User: The target is a DNA-binding protein from Bacteroidota, possibly a single domain of it: MTKETYKATLKHDTGTVTLTVVSLSGKQGAIQQIKTAEGCPECAIADIVQIDKNTIQDEMKAKTIEEAKSLAKGKSLEKQYKAEAIYIIYCNRTKYFYIDTDSLIRLWEQLIGYYENGTYTAEKSQS

The starting antibody Fv, numbered sequentially along its heavy (HC) and light (LC) chains, is: VH: QITLKESGPTLVKPTQTLTLTCTFSGFSLDSHRVHVSWIRQPPGKALEWLALIRFKGPPVNNPSLKSRLTVTKDTSKNQVVLTMTNMDPVDTATYYCARSDQGYALKYWGQGTLVTVSS VL: DIQMTQSPSSLSTSVGDRVTITCRASQGIDFALAWYQQKPGKAPKLLIYEASALQSGVASRFSGSGSGTDFTFTISSLQPEDVATYFCQQDLNYPWTFGQGTKLEIK

Predicted complex (target, then binder):
């Protein structure tokens, strides 16, 4: 599960409002959450910035499946992960792949497969 | 048909160790799609999540219980075991095991077992 | 820990009425919220997940909405079998936490 914290500034007739939100799907997820909660159009969001400190999640993201597989394979060979599975998850909201030690996914995510000790297993279709 | 069933003692004395077993049927615990949680509910109070056991890697325990809590699984018996040390009357509750598939929500629940802690 | 606060704590209304229960998180949790129904002596039953997704086999009169910190659960037309306690739960951060519950009764 990829978690990112954003600080958003909203403009309205009587001034500005500042919100802090946690998003599971990047900046776009934060924007969608604000629009739903505040009942406001996206243009009312004057500024939105990620405020997380030194997140390891940026080091574990990839734009392509090939890049994600290389990252997951490498992690699965590290000593501390010898007894674990390294999952590759695609987030439909951010359009990035990320890796995780857990296979729990959100409604907008897709489990691609996992590595164990350098060996890949693809996720099978549920029927 | 997926079912979960909690079993273990219904009465425990203060300071004793509680051991509860959750037995699955209709699905294998040896699957990356299966996550099992322990949850308890004191009479008339809110549910409290205790722990999550995963396919691989260490379980996740509720830190409010400190080191009192151990959760293990035995895939050959299709069972998950909760052990809680130093029981106290405030630990009196109905204890549930529950399962999610790949999603986070707890879709399948056992019936629960009431554990009373008194002298 | 993320605290979940439900309102109201109890509610008494008539068959056919619209029921609204709210849940507030102590910090933003995106859509990481589930709603459960619990009848006396029974385990909770999942109704809604990811704030608004209806669980398979659950009647369409049940719905959920919201994101961030403020969430709403609705029964569009109360039925006699809906008498229960309803709980929200966040599943963004460990420990996962539940609201204190809303007891729904029929007048």
């Amino acid at each position: 599960m990829t978690k990112e914290t954003y600080k958003a500034t909203l403009k309205h007739d009587t001034g500005t409002v500042t919100l802090t939100v946690v998003s599971l799907s990047g900046k776009q997820g934060a924007i969608q959450q604000i629009k739903t909660a505040e009942g406001c159009p996206e243009c009312a969001i004057a500024d939105i910035v990620q405020i997380d400190k030194n997140t390891i999640q940026d080091e574990m993201k990839a734009k392509t499946i090939e890049e994600a597989k290389s990252l997951a394979k490498g992690k699965s060979l590290e000593k501390q992960y010898k007894a674990e599975a390294i999952y590759i998850i695609y987030c439909n909201r951010t359009k990035y792949f990320y890796i995780d030690t857990d296979s729990l996914i959100r409604l907008w995510e897709q489990l691609i497969g996992y590595y164990e000790n350098g060996t890949y297993t693809a996720e099978k279709s549920q029927s | 048909q997926i079912t979960l069933k909690e079993s273990g003692p219904t009465l425990v004395k203060p300071t004793q160790t509680l051991t509860l077993t959750c037995t699955f049927s209709g699905f294998s615990l040896d699957s990356h799609r299966v996550h099992v949680s322990w949850i308890r509910q004191p009479p008339g109070k809110a549910l409290e999540w205790l722990a999550l056991i995963r396919f691989k890697g260490p379980p996740v325990n509720n830190p409010s219980l400190k080191s009192r809590l151990t959760v293990t699984k035995d895939t050959s018996k299709n069972q998950v075991v909760l052990t809680m040390t130093n029981m106290d009357p405030v630990d009196t509750a109905t204890y549930y095991c529950a399962r999610s598939d790949q999603g986070y929500a707890l879709k399948y629940w056992g019936q629960g077992t009431l554990v009373t802690v008194s002298s | 820990d993320i605290q979940m606060t439900q309102s109201p704590s109890s509610l008494s209304t008539s068959v056919g009425d619209r029921v609204t229960i709210t849940c507030r998180a102590s910090q933003g949790i995106d859509f990481a919220l589930a709603w459960y129904q619990q009848k006396p002596g029974k385990a909770p039953k999942l109704l809604i997940y990811e704030a608004s997704a209806l669980q398979s086999g659950v009647a369409s009169r049940f719905s959920g909405s919201g994101s961030g910190t403020d969430f709403t659960f609705t029964i569009s037309s109360l039925q006699p079998e809906d008498v229960a306690t309803y709980f929200c739960q966040q599943d963004l951060n460990y420990p996962w936490t539940f609201g204190q519950g809303t007891k729904l009764e029929i007048k």

Reply: Every structure and outcome here comes from a computed prediction, not from an assay.

User: Which way does affinity move with LC Asp30→Ile + LC Glu50→Trp?

Reply: Sharply downward, by prediction. LC Asp30 hydrogen bonds with target Leu24 and Gln33, and LC Glu50 forms a salt bridge with target Arg106. Replacing both acids with hydrophobic side chains plausibly sacrifices polar pairing, but the mutant cannot be placed reliably on the target, and neither edit can be blamed alone. The starting Fv remains the working design.

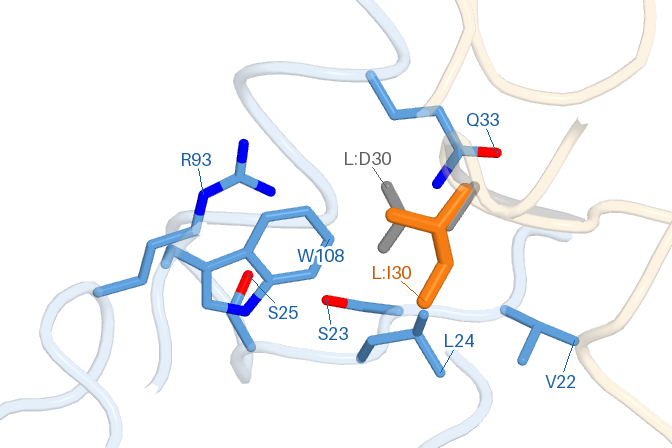
LC Asp30→Ile overlaid on the earlier pose near target Leu24 and Gln33, with the old side chain gray, the new one orange and target residues blue. Throughout, dashed lines are the polar contacts of just the one model drawn; a bond that most other predictions lack is treated as absent in the text.

User: Does binding survive HC His35→Tyr intact?

Reply: Yes, and it is predicted to improve. In CDR-H1, histidine hydrogen bonds to target Asp102 and rests against target Leu104. Tyrosine keeps both contacts, presses against that aspartate and adds a hydrogen bond to the backbone of target Ser103, suggesting that its longer reach suits this loop. HC Phe55 and Gly57 also gain contacts, while LC Asp30 loses a backbone hydrogen bond. HC Tyr35 enters the working design.

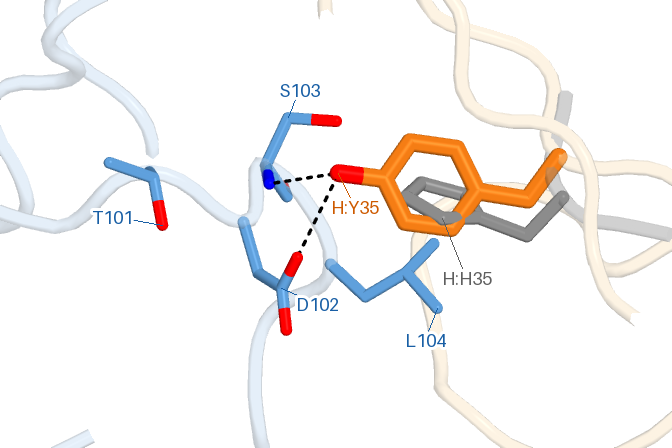
HC His35→Tyr beside target Asp102, Ser103 and Leu104.

User: Predict the outcome of HC Gly57→Ala on complex formation.

Reply: It is predicted to be essentially unaffected. This CDR-H2 glycine shares a backbone hydrogen bond with target Ala83, whereas alanine only grazes target Glu84, Thr101 and Asp102. Some neighbouring packing goes too, but these contacts appear dispensable. The working design keeps glycine.

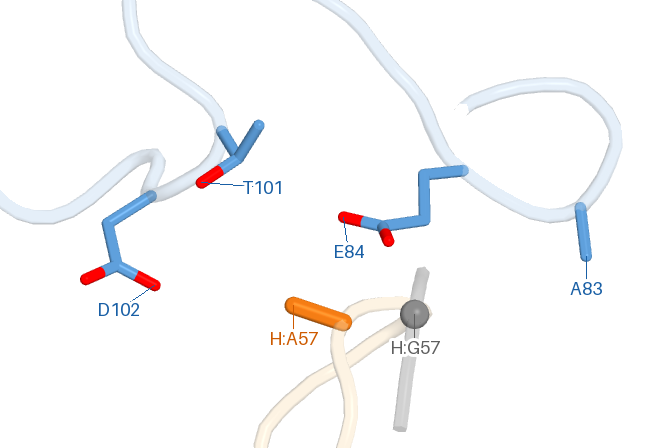
HC Gly57→Ala near target Ala83, Glu84 and Asp102.

User: In which direction does LC Tyr94→Phe shift affinity?

Reply: Neither; predicted affinity is about the same. Without its hydroxyl, this CDR-L3 residue loses a hydrogen bond to target Asp102 and has no lasting contact. The bond may matter little because the heavy chain also engages that aspartate. Tyrosine stays.

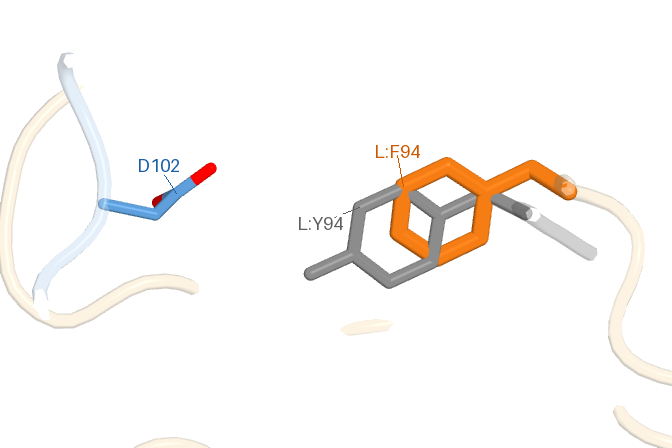
LC Tyr94→Phe beside target Asp102.

User: Would HC Arg54→His make a stronger or weaker binder?

Reply: Much weaker, as modelled. From CDR-H2, arginine forms salt bridges with target Glu84 and Asp102. Histidine, shorter and mostly neutral, merely brushes target Ser103. This acidic patch seems to need a positive charge with reach, and arginine is retained.

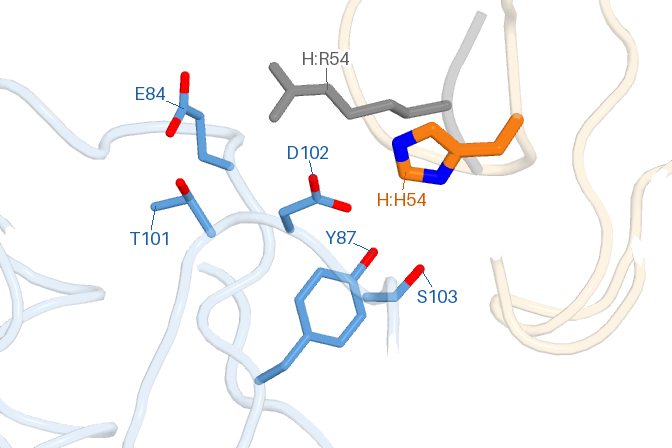
HC Arg54→His near target Glu84, Asp102 and Ser103.

User: Describe the predicted binding consequence of LC Asp30→Glu.

Reply: Decline. The CDR-L1 aspartate nestles against target Leu24 and Gln33, hydrogen bonding to both, while glutamate holds no stable contact. Since the charge is unchanged, the extra length probably spoils the fit in this pose. The edit is dropped.

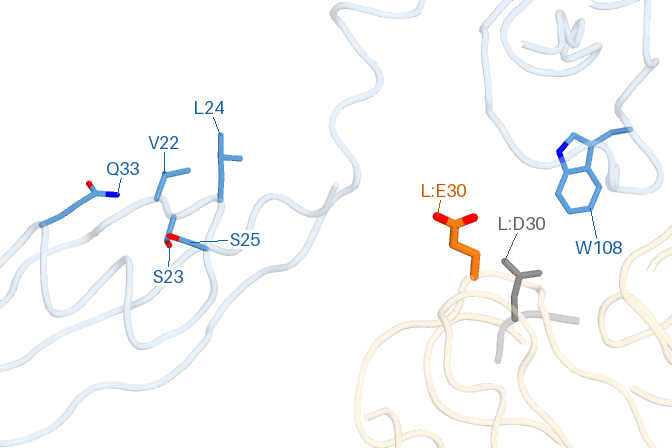
LC Asp30→Glu near target Leu24 and Gln33.

User: Which way does affinity move with LC Phe31→Glu?

Reply: Downward, in the prediction. The CDR-L1 ring lies against target Gln32, Gln33 and Thr36. Glutamate instead forms a salt bridge with target Arg93 and touches target Trp108, while several heavy-chain contacts disappear. The new charge pair apparently fails to repay the lost packing, so phenylalanine stays.

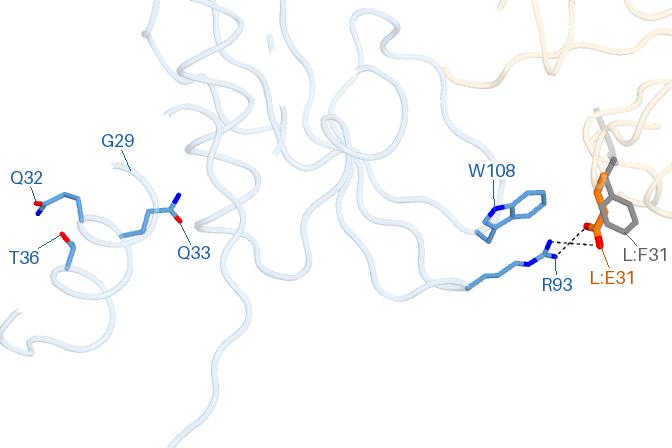
LC Phe31→Glu among target Gln32, Gln33, Thr36, Arg93 and Trp108.

User: Does binding survive HC Gly103→Phe + LC Asp30→Arg intact?

Reply: Yes, and modelled binding improves. In CDR-H3, glycine hardly reaches target Leu104 and Ile105, whereas phenylalanine lies across target Ile105, Arg106 and Leu107. LC Arg30 gives up the aspartate's hydrogen bonds and sits near target Arg106, a potentially repulsive pairing. The pose shifts, and HC His32 and LC Glu50 gain hydrogen bonds to target Tyr87 and the target Leu107 backbone, respectively. The aromatic packing looks helpful, but neither edit is isolated here. Both join the working design.

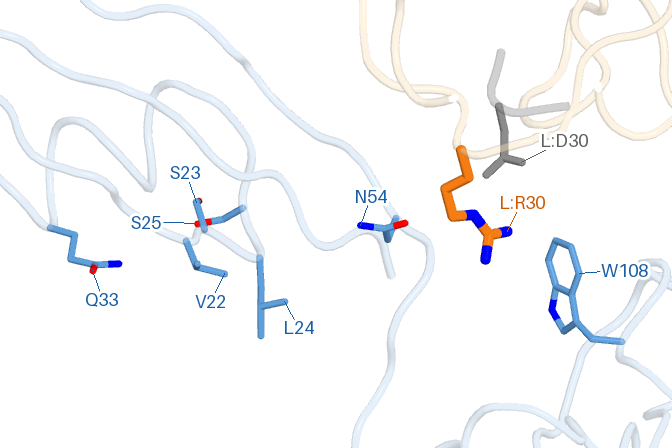
LC Asp30→Arg with target Leu24, Gln33 and Trp108.

User: Predict the outcome of HC Tyr104→Asn on complex formation.

Reply: It is predicted to be strongly disfavoured. This CDR-H3 tyrosine spans target Leu104, Ile105 and Arg106 and hydrogen bonds to the leucine's backbone. Asparagine retains only packing against that leucine, suggesting that broad coverage of the loop matters. The working design keeps tyrosine.

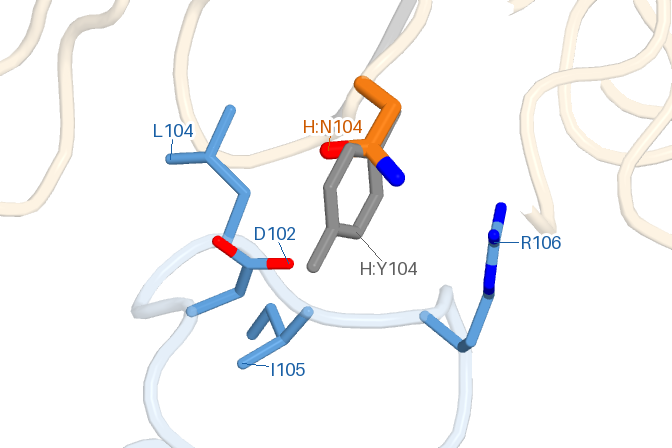
HC Tyr104→Asn against target Leu104, Ile105 and Arg106.

User: In which direction does HC Lys107→Asp shift affinity?

Reply: Upward; affinity is expected to rise. Neither residue at this CDR-H3 position touches the target consistently, so direct contacts do not explain it. Elsewhere, HC Lys56 gains contact with target Tyr114, while HC Arg33 and LC Phe31 lose some packing. An indirect effect on loop shape or charge is possible. HC Asp107 is carried forward.

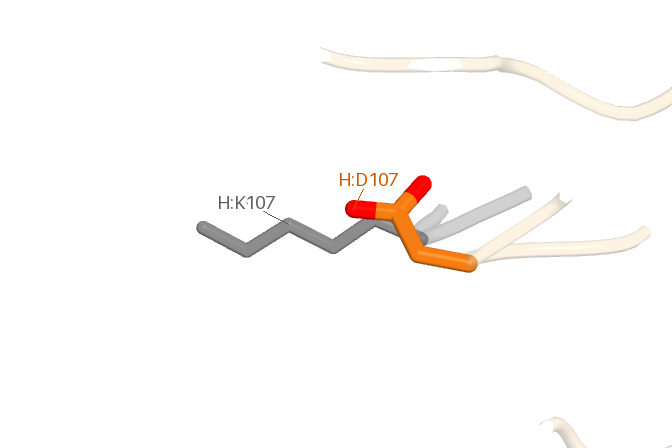
HC Lys107→Asp, with no target residue close enough to show.

User: Would HC Ser100→Leu make a stronger or weaker binder?

Reply: Weaker, by prediction. Both side chains at this CDR-H3 position only skim target Leu104. HC Tyr35 gains a hydrogen bond to target Ser103, and HC Tyr104 loses contact with target Asp102. Extra bulk may disturb the loop, though the contacts give no clear cause. Serine stays.

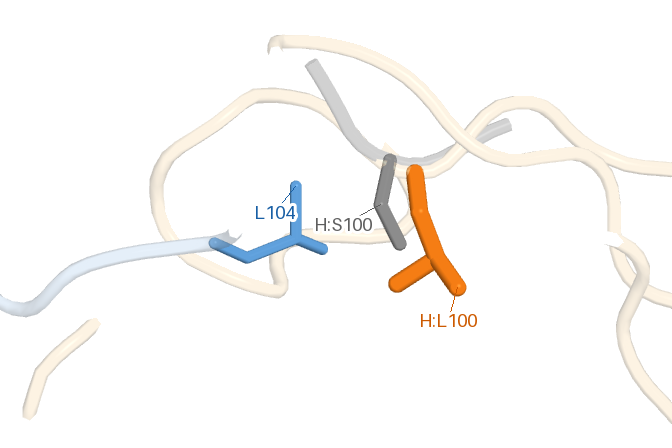
HC Ser100→Leu near target Leu104, with the earlier binder overlaid on the new pose.

User: Describe the predicted binding consequence of HC Tyr35→Asn.

Reply: Decline, and a steep one. Asparagine touches target Leu104 and hydrogen bonds to target Ser103, but loses tyrosine's hold on target Asp102. Nearby, HC His32 loses its bonds to target Tyr87 and Ser103 as HC Arg33 picks up contacts, so the cost may include a rearranged CDR-H1. The edit is not kept.

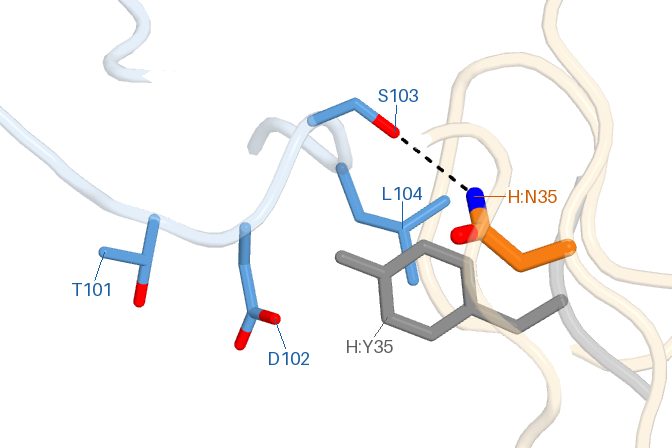
HC Tyr35→Asn beside target Asp102, Ser103 and Leu104.

User: Which way does affinity move with HC Gln102→Asn + HC Phe103→Thr?

Reply: Far downward, as computed. HC Asn102 preserves glutamine's packing and backbone hydrogen bond with target Ile105. HC Thr103, however, only grazes target Leu104 and Ile105, where the ring covers target Ile105 through Leu107. Lost aromatic packing is the likelier cause, although the paired edits cannot be separated. The working design is unchanged.

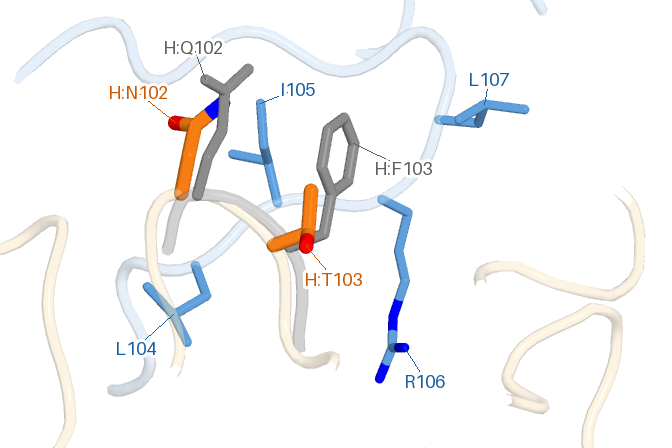
HC Gln102→Asn + HC Phe103→Thr along target Leu104 through Leu107.

User: Does binding survive HC Tyr35→Val intact?

Reply: No, it is predicted to weaken. Valine still meets target Leu104, but its side chain cannot make tyrosine's hydrogen bonds to target Asp102 and Ser103. Both valine and asparagine miss that aspartate, which suggests that reaching it matters. Valine may cost less because HC His32 keeps its contacts. Tyrosine stays.

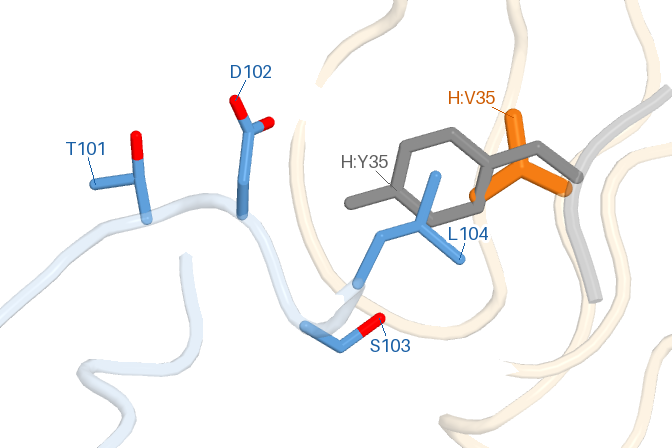
HC Tyr35→Val beside target Asp102, Ser103 and Leu104.

User: Predict the outcome of LC Glu50→Tyr on complex formation.

Reply: It is predicted to be disfavoured. In CDR-L2, tyrosine keeps contact with target Arg106 and Leu107 and extends to target Trp108. It forfeits glutamate's salt bridge to the arginine and hydrogen bond to the leucine's backbone, which seem worth more than the added surface. Glutamate is retained.

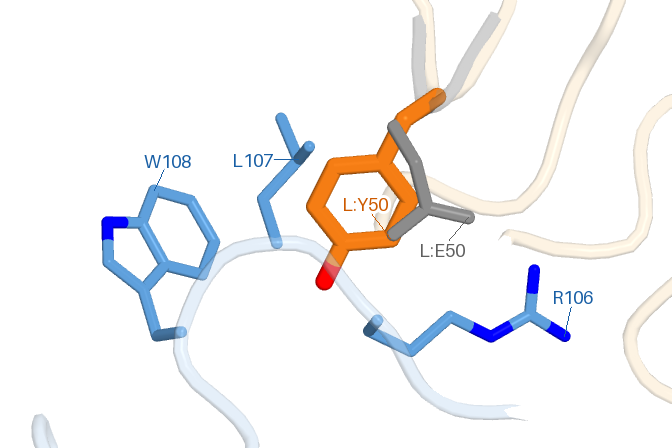
LC Glu50→Tyr near target Arg106, Leu107 and Trp108.

User: In which direction does LC Leu92→Tyr shift affinity?

Reply: Neither; modelled affinity is about unchanged. In this pose, either CDR-L3 side chain makes only glancing contact with target Arg106, so the ring probably has little to add. LC Arg30 no longer sits close to that arginine, without evident benefit. Leucine stays.

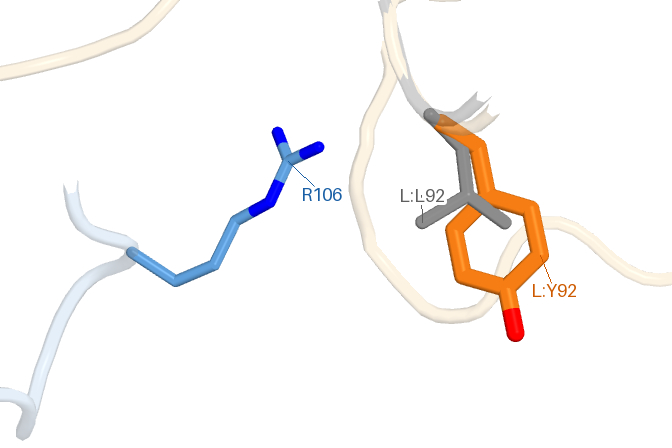
LC Leu92→Tyr near target Arg106.

User: Which design ranks highest overall?

Reply: The working design with HC His35→Tyr + HC Gly103→Phe + HC Lys107→Asp + LC Asp30→Arg. It is predicted to bind far better than the start, with a confidently modelled interface.

Its sequence is: VH: QITLKESGPTLVKPTQTLTLTCTFSGFSLDSHRVYVSWIRQPPGKALEWLALIRFKGPPVNNPSLKSRLTVTKDTSKNQVVLTMTNMDPVDTATYYCARSDQFYALDYWGQGTLVTVSS VL: DIQMTQSPSSLSTSVGDRVTITCRASQGIRFALAWYQQKPGKAPKLLIYEASALQSGVASRFSGSGSGTDFTFTISSLQPEDVATYFCQQDLNYPWTFGQGTKLEIK

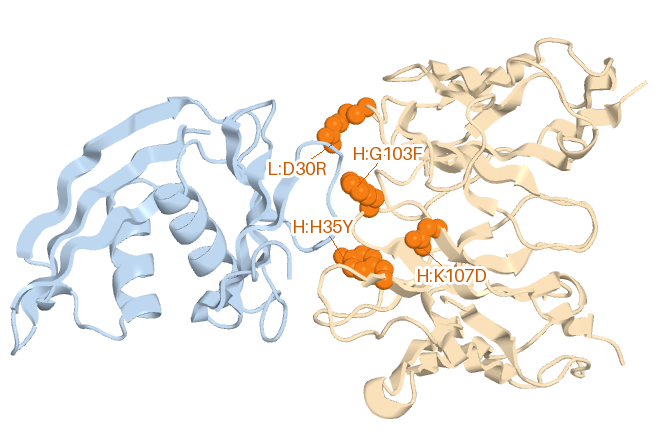
The whole final complex, with the target pale blue, the binder pale orange and side chains that differ from the start as orange spheres.

User: What does this target want from a binder?

Reply: The predictions favour aromatic coverage of the target loop from Asp102 to Leu107, supplied by HC Tyr35, Phe103 and Tyr104, with the tyrosines adding hydrogen bonds. They also favour complementary charges around it: HC Arg54 against target Asp102, and LC Glu50 against target Arg106. HC His32, HC Lys56 and LC Asp91 add modelled contacts with target Tyr87, Glu116 and Arg106, respectively, though no mutant tests them. Away from direct contact, aspartate is preferred to lysine at HC position 107, while LC Arg30 has no demonstrated benefit of its own.

The predictions argue against shrinking those heavy-chain aromatics, exchanging HC Arg54 or LC Glu50 for neutral rings, making LC Phe31 acidic, or enlarging HC Ser100 to leucine.